The target was a DUF6504 domain-containing protein from the candidate phyla of Bacteria, possibly a single domain of it: MDKKEKFVSESITPVTGTFDTGAMARGEPGLPAQFVWRETKYSVTKILDKWKESSPCKSGGKEKYVRKHWYKIETKSGEIMNIYFERKSLPRGQRKIRWWLYSIIEE

The starting binder was a nanobody of 117 residues: QVQLQESGGGLVQAGGSLRLSCAASGSISSNDIFGWYRQAPGKQRELVAVIDIGSTNQADSVKGRFTISRDNAKNTVYLQMDSLRPEDTAVYYCNALVVEDDEWEYWGQGTQVTVSS

A model of the two together, with the target as the first chain:
């Protein structure tokens, strides 16, 4: 059975009250248990995998920093999605934190 | 825009208590997530406690001693700190995650807590 990855690269809207505060207390982003994408609400039933994407430092840099926290999840309706949490540096040093749907795995 | 202002910090003896307040103003709602972070000199800023609707959690280092709460009518979040230790000495920052805002995350200016032995 061939799996196909459909790339999306769109933001998703976490449903308030569904964030994993326990994970936050451990220093993780706190994956929301529910989110909205294209006006449809999705519920996370399983985290199949998670990993961090870091950028290596180049000339002048000293250490790696985490750019994205990735989650491969299964939804209640059976979708398999690759989602990530991203921090961005703002020109004045403010951070903007967003959740993104990167891709959907179809069979 | 959201603005956060911490208060209630100060000097306290080990074993004592303090209550920090974080007054929120601007485009804030009762559904936003609030947290308290702290940063001691030479250390990275760390999450201490977080509150979402119906859910609170604390870092392991402060479990049983610190309690986060909120008063939605006053748009104010509290950190009750009991059984304070010298290692709790830090600048404490209030944080808000505003889901429907392009900025997403807001920080207060911080309040100093110093625990003497």
């Amino acid at each position: 059975m061939d799996k196909k990855e459909k790339f999306v690269s769109e933001s998703i809207t976490p449903v308030t009250g569904t964030f994993d505060t326990g994970a936050m207390a451990r220093g993780e982003p706190g994956l929301p248990a529910q989110f909205v994408w294209r006006e449809t609400k999705y519920s996370v039933t399983k985290i199949l995998d998670k990993w961090k994407e870091s950028s290596p430092c180049k000339s002048g840099g000293k250490e790696k920093y985490v750019r994205k926290h990735w989650y491969k999840i299964e939804t209640k309706s059976g979708e398999i999605m690759n989602i990530y949490f991203e921090r961005k540096s703002l020109p004045r040093g403010q951070r903007k934190i967003r959740w993104w749907l990167y891709s959907i795995i179809e069979e | 825009q959201v603005q956060l202002q911490e208060s209630g910090g100060g000097l306290v003896q080990a074993g004592g208590s303090l209550r920090l307040s974080c007054a929120a103003s601007g485009s804030i709602s009762s559904n936003d997530i609030f947290g308290w972070y702290r940063q001691a000199p030479g250390k990275q800023r760390e999450l201490v406690a977080v509150i979402d609707i119906g859910s609170t959690n604390q870092a392991d280092s402060v479990k049983g001693r610190f309690t986060i709460s909120r008063d939605n009518a006053k748009n104010t979040v509290y950190l009750q700190m009991d059984s304070l230790r010298p290692e709790d000495t830090a600048v404490y920052y209030c944080n808000a995650l505003v889901v429907e805002d392009d900025e997403w995350e807001y920080w207060g200016q911080g309040t100093q807590v110093t625990v003497s032995s």

Residues are numbered sequentially along each chain, with no antibody numbering scheme. All the structures and binding outcomes here came from a model, and none was measured.

The site on the target had three parts: a loop around Pro14 to Phe19, a helical stretch from Thr21 to Ala25, and strands that included Ile97. At the start, the nanobody's CDR1 lay against the loop, CDR2 spanned the loop and helix, and CDR3 reached both the loop and Ile97. Framework residue Leu47 rested on the helix. Each mutant was built from, and compared with, the best design so far, called the reference.

The first mutant was L97T, in CDR3, where the binder's leucine only grazed the target's Met24. The edit was predicted to diminish binding sharply, and the model could not place the nanobody with any confidence. So light a contact hardly explained this, though a shorter, polar threonine may have given poorer support to CDR3.

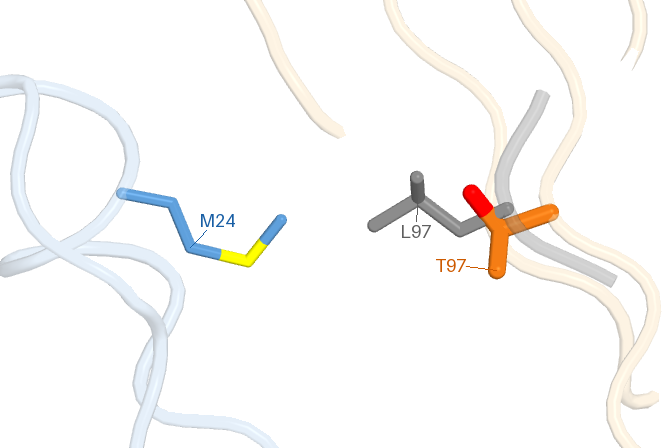
The binder's L97T edit near the target's Met24, with the old side chain in gray, the new one in orange and target residues in blue. The close-ups each come from a single predicted structure, whose polar contacts are dashed; only those that persist from model to model count as bonds in the text.

Next came V50L/D102E. Val50, in CDR2, sat against the target's Thr21 and Met24, while Asp102, in CDR3, brushed its Lys96 and Arg98. The predicted effect was strongly negative, with no reliable complex to inspect. Both edits kept the chemistry and lengthened the side chain, so crowding was plausible, but neither could be singled out.

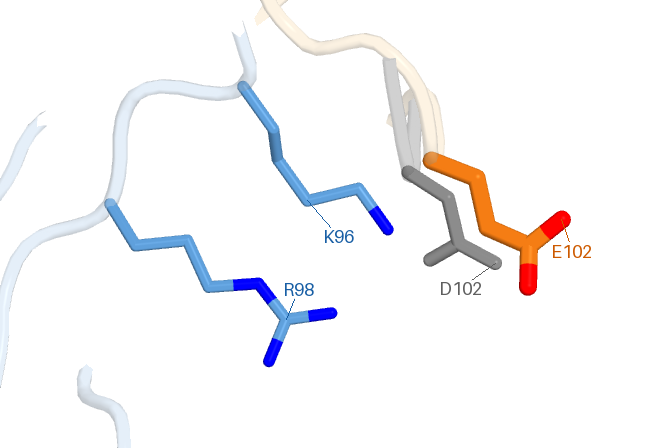
D102E, laid onto the earlier design's pose, with the target's Lys96 and Arg98.

W104V replaced a CDR3 tryptophan that leaned on the target's Ile97. By the model, this mutant was far less likely to bind, and its placement was uncertain. Valine is hydrophobic too, but short and branched, and it probably lacked the reach to cover the target's strand.

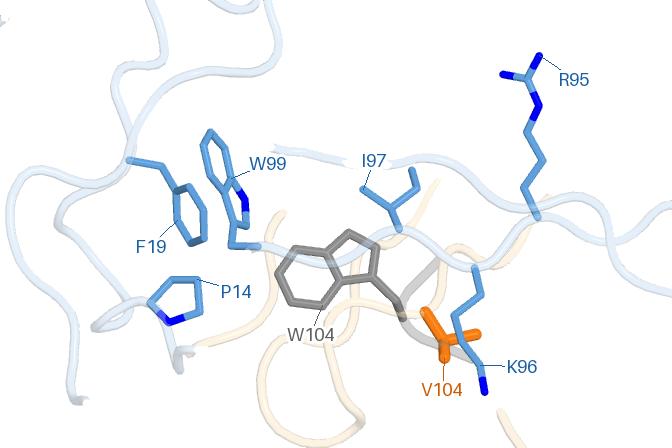
W104V, laid onto the earlier design's pose, with target residues including Arg95, Lys96 and Ile97.

A59W/W104Q changed that same tryptophan along with Ala59, a CDR2 residue in faint contact with the target's Ala25. The pair was predicted to be very harmful, and no dependable binding mode emerged. Glutamine may have been too polar to replace the ring, or the new tryptophan too bulky beside the helix.

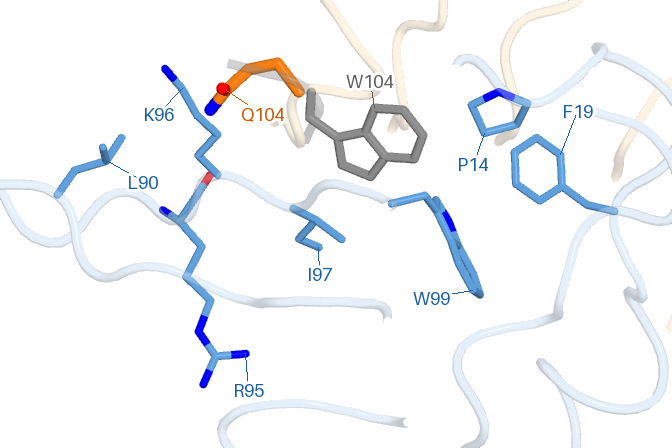
W104Q, laid onto the earlier design's pose, with target residues including Leu90, Lys96 and Ile97.

V50F put an aromatic ring where the binder's valine met the target's Thr21 and Met24. It was predicted to diminish binding greatly, leaving no trustworthy arrangement of the two proteins. Since this edit stood alone, it suggested that the space against the helix suited a small hydrophobic side chain and had little room to spare.

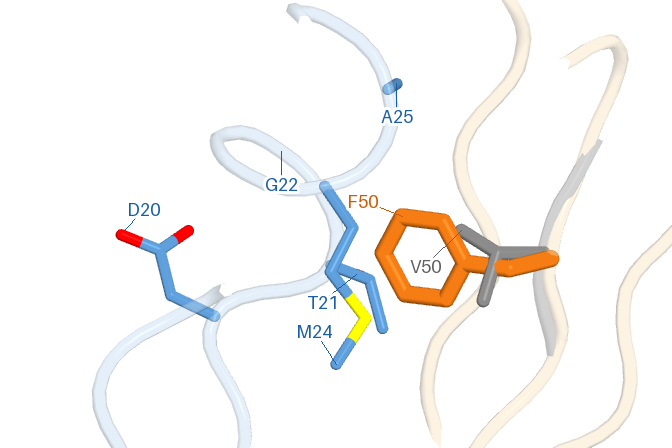
V50F, laid onto the earlier design's pose, with the target's Asp20, Thr21, Gly22, Met24 and Ala25.

V99F made the same substitution in CDR3, where Val99 touched the target's Pro14, Thr16 and Phe19. This was predicted to boost binding, and the mutant became the reference. The new ring lay against Thr16 and Phe19. Nearby, the binder's Leu97 gained contact with the target's Ile97, and its Asp102 formed a salt bridge with the target's Lys96. In exchange, the binder's Leu47 lost the target's Met24, and its Asp52 lost a hydrogen bond to the target's Gly17. The hydrophobic patch around Phe19 apparently had room for a ring, which may have settled CDR3 closer to the strands.

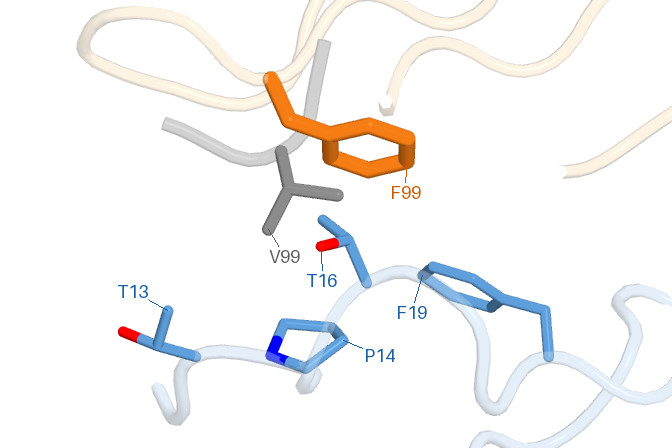
V99F with the target's Thr13, Pro14, Thr16 and Phe19.

With Phe99 carried forward, D52A/T56F altered two CDR2 residues. Asp52 now only skimmed the target's Gly17, Thr18, Phe19 and Thr21, and Thr56 was just within reach of Thr21. The mutant was much less likely to bind, by the model, which found no convincing way to dock it. Alanine could not hydrogen-bond to the loop through its side chain, but the added ring at position 56 might also have been responsible.

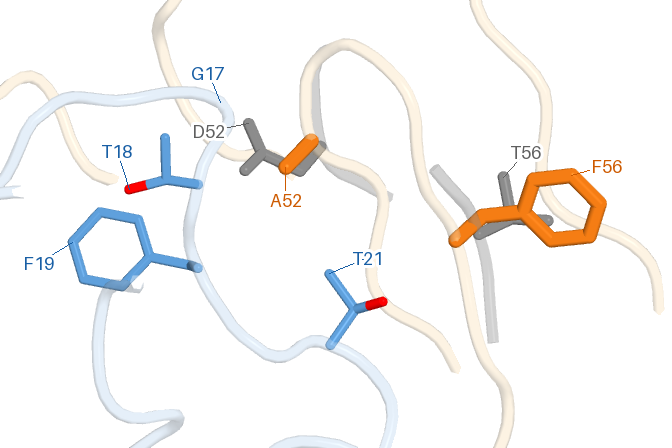
D52A/T56F with the target's Gly17, Thr18, Phe19 and Thr21.

In I33F/S55D, the edits fell on CDR1's Ile33, which nestled against the target's Phe19 and Met24, and CDR2's Ser55, which hydrogen-bonded to its Thr21. Together they were predicted to be highly harmful, and the complex was left undefined. A ring may have overfilled the hydrophobic contact, or a charge may have upset the serine's bond.

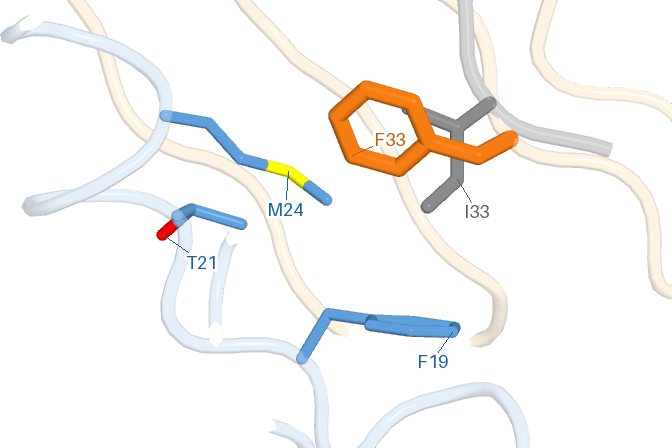
I33F with the target's Phe19, Thr21 and Met24.

N57A trimmed a CDR2 asparagine that hydrogen-bonded to the target's Thr21 and lay against Thr21 and Gly22. The predicted effect was large and negative, with no credible pose. A methyl group offers neither the amide's polarity nor its reach, so the binder probably lost part of its hold on the start of the helix.

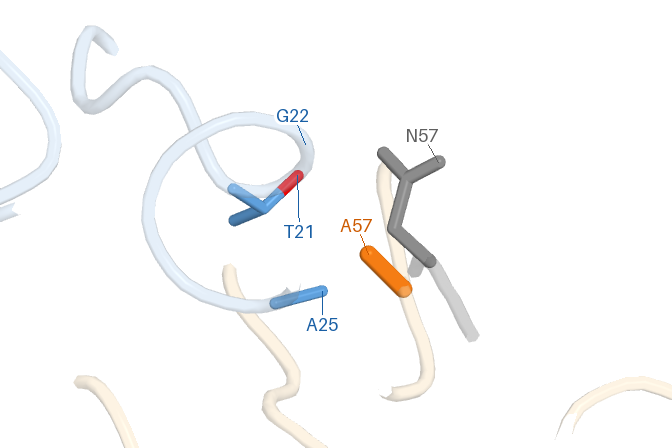
N57A with the target's Thr21, Gly22 and Ala25.

V50I/L97F enlarged two hydrophobic binder residues: Val50, beside the target's Thr21 and Met24, and Leu97, now against the target's Ile97. Binding was predicted to diminish steeply, and the model settled on no clear complex. Every larger residue tried at position 50 had fared badly, which fitted a tight space, although here the ring at position 97 could equally have been the cause.

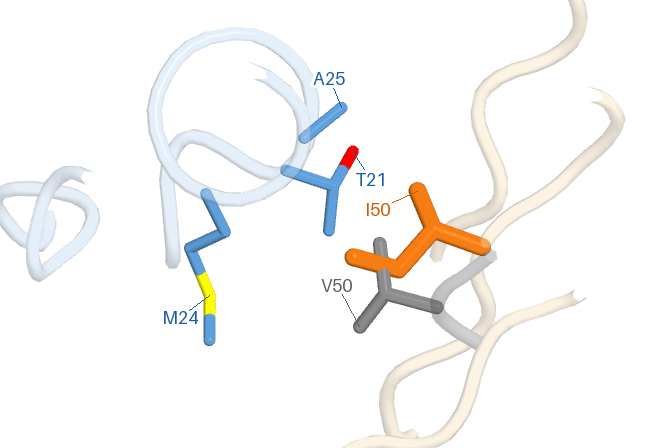
V50I with the target's Thr21, Met24 and Ala25.

D52W/N57F brought two aromatics into CDR2, replacing the aspartate that skimmed the target's loop and the asparagine bonded to its Thr21. This was predicted to be severely harmful, and no placement could be trusted. Large rings seemed poor substitutes for compact polar groups facing backbone atoms and a threonine hydroxyl.

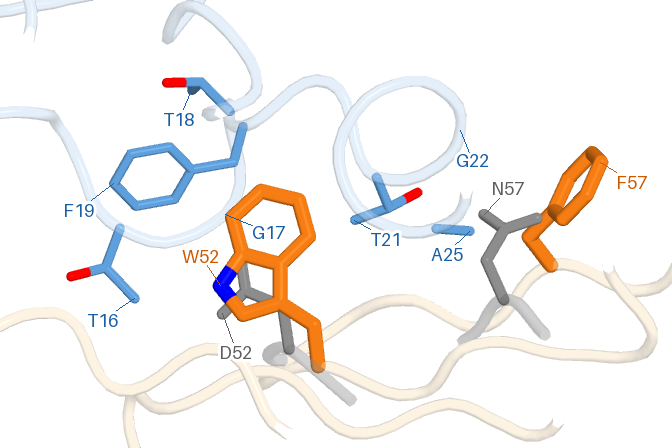
D52W/N57F with the target's Thr16 through Phe19, Thr21, Gly22 and Ala25.

D52G removed that aspartate's side chain, with its light contacts to the target's Gly17 through Phe19 and Thr21, and changed nothing else. By the model, binding became far less likely, and the pose was unresolved. Those faint contacts did not account for such a loss. In the starting design, however, the aspartate had hydrogen-bonded to the loop's backbone, which glycine has no side chain to do, and glycine may also have loosened CDR2.

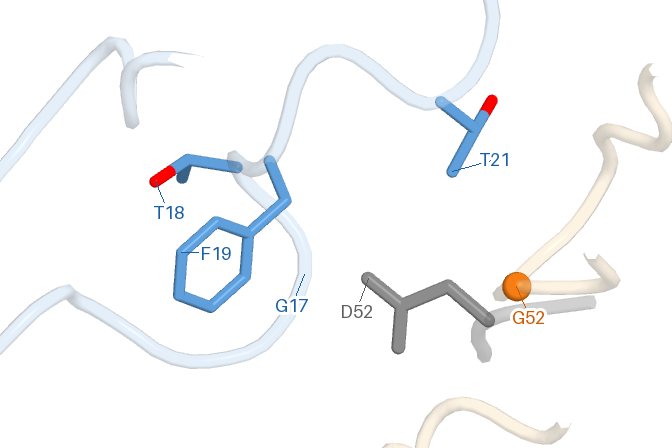
D52G with the target's Gly17, Thr18, Phe19 and Thr21.

A59P/D101G paired an edit at the binder's Ala59, which grazed the target's Ala25, with one at Asp101, a CDR3 residue with no lasting target contact. The predicted effect was positive, and both edits entered the reference. Pro59 still only grazed Ala25, and Gly101 made no steady contact. Elsewhere, the binder's Asp52 recovered its hydrogen bond to the backbone of the target's Gly17, and Leu47 shifted from the target's Ala25 to Met24. The binder's Phe99 and Asp102 gave up their packing against the target's Thr16 and Lys96, respectively. The benefit was probably indirect, since proline restricts a backbone and glycine frees it, but neither edit was tested alone.

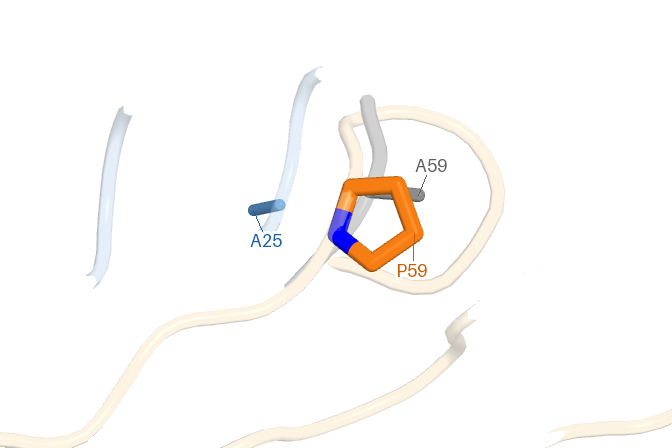
A59P with the target's Ala25.

E105Q turned a CDR3 carboxylate into an amide. In this reference, Glu105 lay against the target's Arg87, formed salt bridges with Arg87 and Arg95, and shared a backbone hydrogen bond with Arg95. The edit was predicted to diminish binding drastically, and no reliable pose remained. Glutamine is almost the same size and shape, so the missing negative charge was the likeliest explanation.

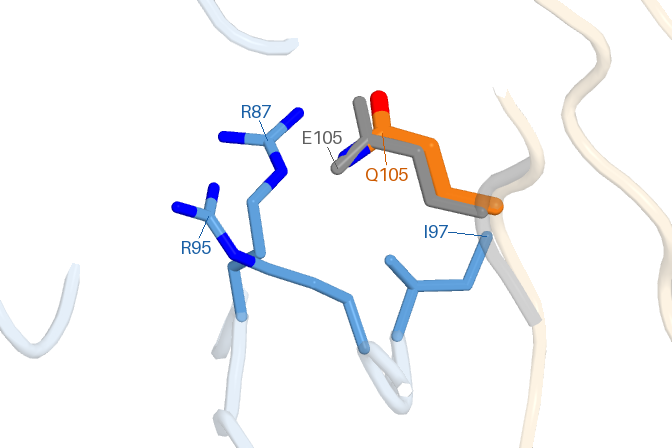
E105Q, laid onto the earlier design's pose, with the target's Arg87, Arg95 and Ile97.

F99Y/W104S changed two aromatics in CDR3. Phe99 was by now surrounded by the target's Pro14, Phe19, Phe85, Ile97 and Trp99, while Trp104 lay across its Leu90, Gln94, Arg95 and Lys96. The predicted effect was heavily negative, and the model could not locate the binder with confidence. Tyrosine may have pushed a hydroxyl into a hydrophobic pocket, and serine, like valine before it, was probably too short to cover the strand.

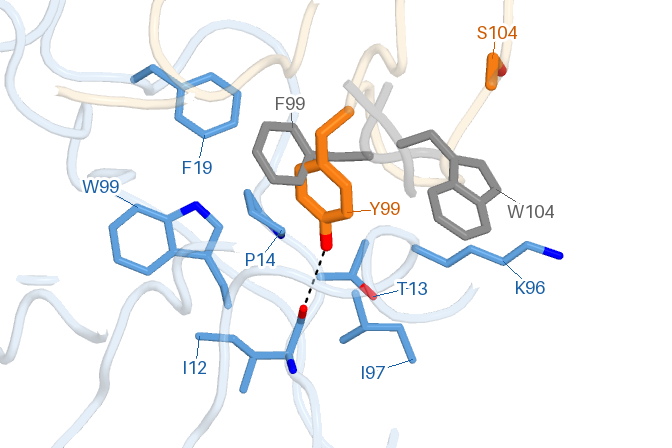
F99Y/W104S with target residues including Pro14, Phe19, Lys96, Ile97 and Trp99.

D52N/E105W replaced two of the binder's acids: Asp52, hydrogen-bonded to the backbone of the target's Gly17 and Phe19, and Glu105, paired with its Arg87 and Arg95. The mutant was predicted to be far less likely to bind and gave no dependable complex. Given E105Q, losing the salt bridges could have been enough, so little could be learned about asparagine at position 52.

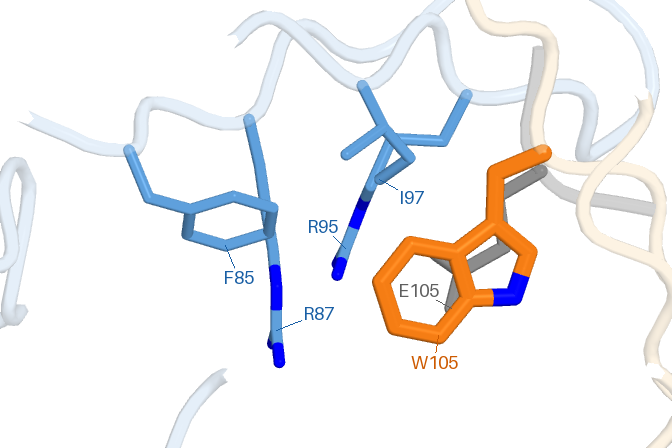
E105W with the target's Phe85, Arg87, Arg95 and Ile97.

T56L/E105Q combined an edit at the binder's Thr56, on the fringe of the target's Thr21, with neutralization of the glutamate that held the target's Arg87 and Arg95. It was predicted to be very harmful, again without a well-defined pose. E105Q had done this alone, and leucine at position 56 evidently did not compensate.

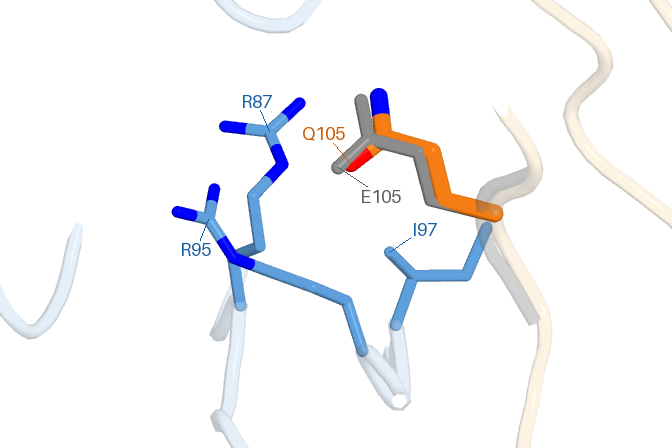
E105Q, laid onto the earlier design's pose, shown with the target's Arg87, Arg95 and Ile97.

I53G/W104M changed CDR2's Ile53, which brushed the target's Thr16 and Gly17, and the tryptophan lying over its Leu90, Gln94, Arg95 and Lys96. The pair was predicted to be helpful and was carried into the reference. Gly53 made no steady contact, Met104 kept the same partners as the tryptophan, and the binder's Glu103 gained a salt bridge with the target's Lys96. Methionine is long, flexible and nonpolar, so it could plausibly follow the leucine and the aliphatic stems of the polar residues in a way that valine, serine and glutamine could not. Some or all of the gain might still have come from Gly53.

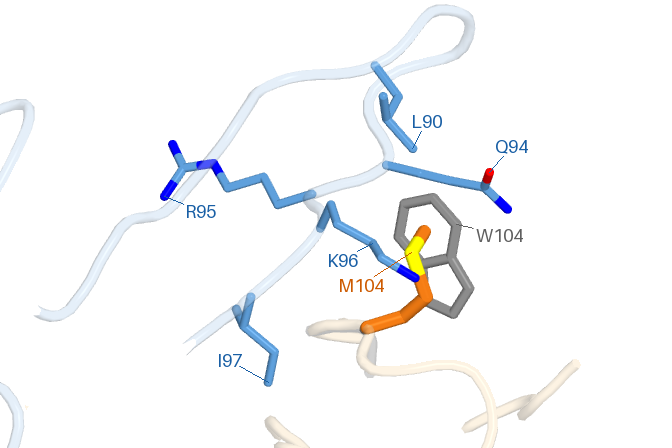
W104M with the target's Leu90, Gln94, Arg95, Lys96 and Ile97.

I33L/D52T edited the binder's Ile33, against the target's Phe19 and Met24, and its Asp52, now hydrogen-bonded to the backbone of the target's Gly17, Thr18 and Phe19. This was predicted to diminish binding, though less severely than the earlier losses, and the reference stood. Leu33 kept both hydrophobic partners. Thr52 still rested against Gly17 and Phe19 but retained only the bond to Gly17. A hydroxyl probably could not engage the loop as fully as a carboxylate, although leucine's different shape may have contributed.

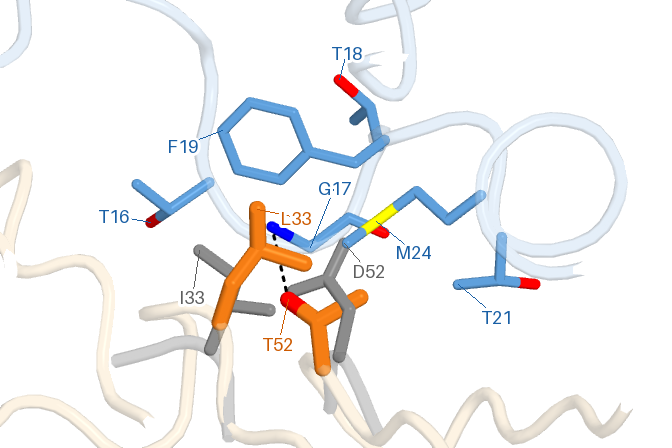
I33L/D52T with the target's Thr16 through Phe19, Thr21 and Met24.

The best design overall therefore carried I53G/A59P/V99F/D101G/W104M. By the model, it was far more likely to bind than the starting nanobody, and its interface was predicted with confidence.

Its sequence was: QVQLQESGGGLVQAGGSLRLSCAASGSISSNDIFGWYRQAPGKQRELVAVIDGGSTNQPDSVKGRFTISRDNAKNTVYLQMDSLRPEDTAVYYCNALVFEGDEMEYWGQGTQVTVSS

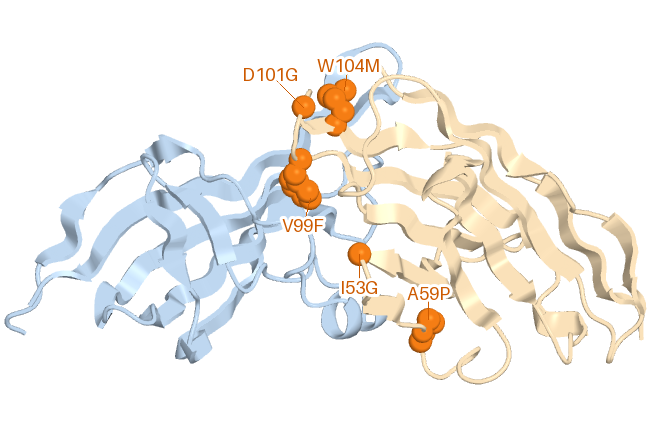
The whole final complex, with the target in pale blue, the binder in pale orange and the side chains that differ from the start as orange spheres.

For this target, the predictions favored a hydrophobic center with well-matched polar groups on either side. At the center, the binder's Phe99 filled the pocket formed by the target's Pro14, Phe19, Phe85, Ile97 and Trp99, flanked by the aliphatic Ile33 and Leu97. Against the helix, they favored a small valine at binder position 50, with Ser55 and Asn57 beside the target's Thr21. The loop's backbone was best met by an aspartate at binder position 52.

Along the strands, they favored a long nonpolar side chain at binder position 104 and acids facing the target's basic residues: Glu105 for Arg87 and Arg95, and Glu103 for Lys96 and Arg98. Gly53, Pro59 and Gly101 belonged to favorable pairs of edits, but their individual value remained unknown. The changes to avoid, by the model, were added bulk at binder position 50, stripping the polar side chains from 52 or 57, threonine at 97, a short residue at 104 and loss of the charge at 105.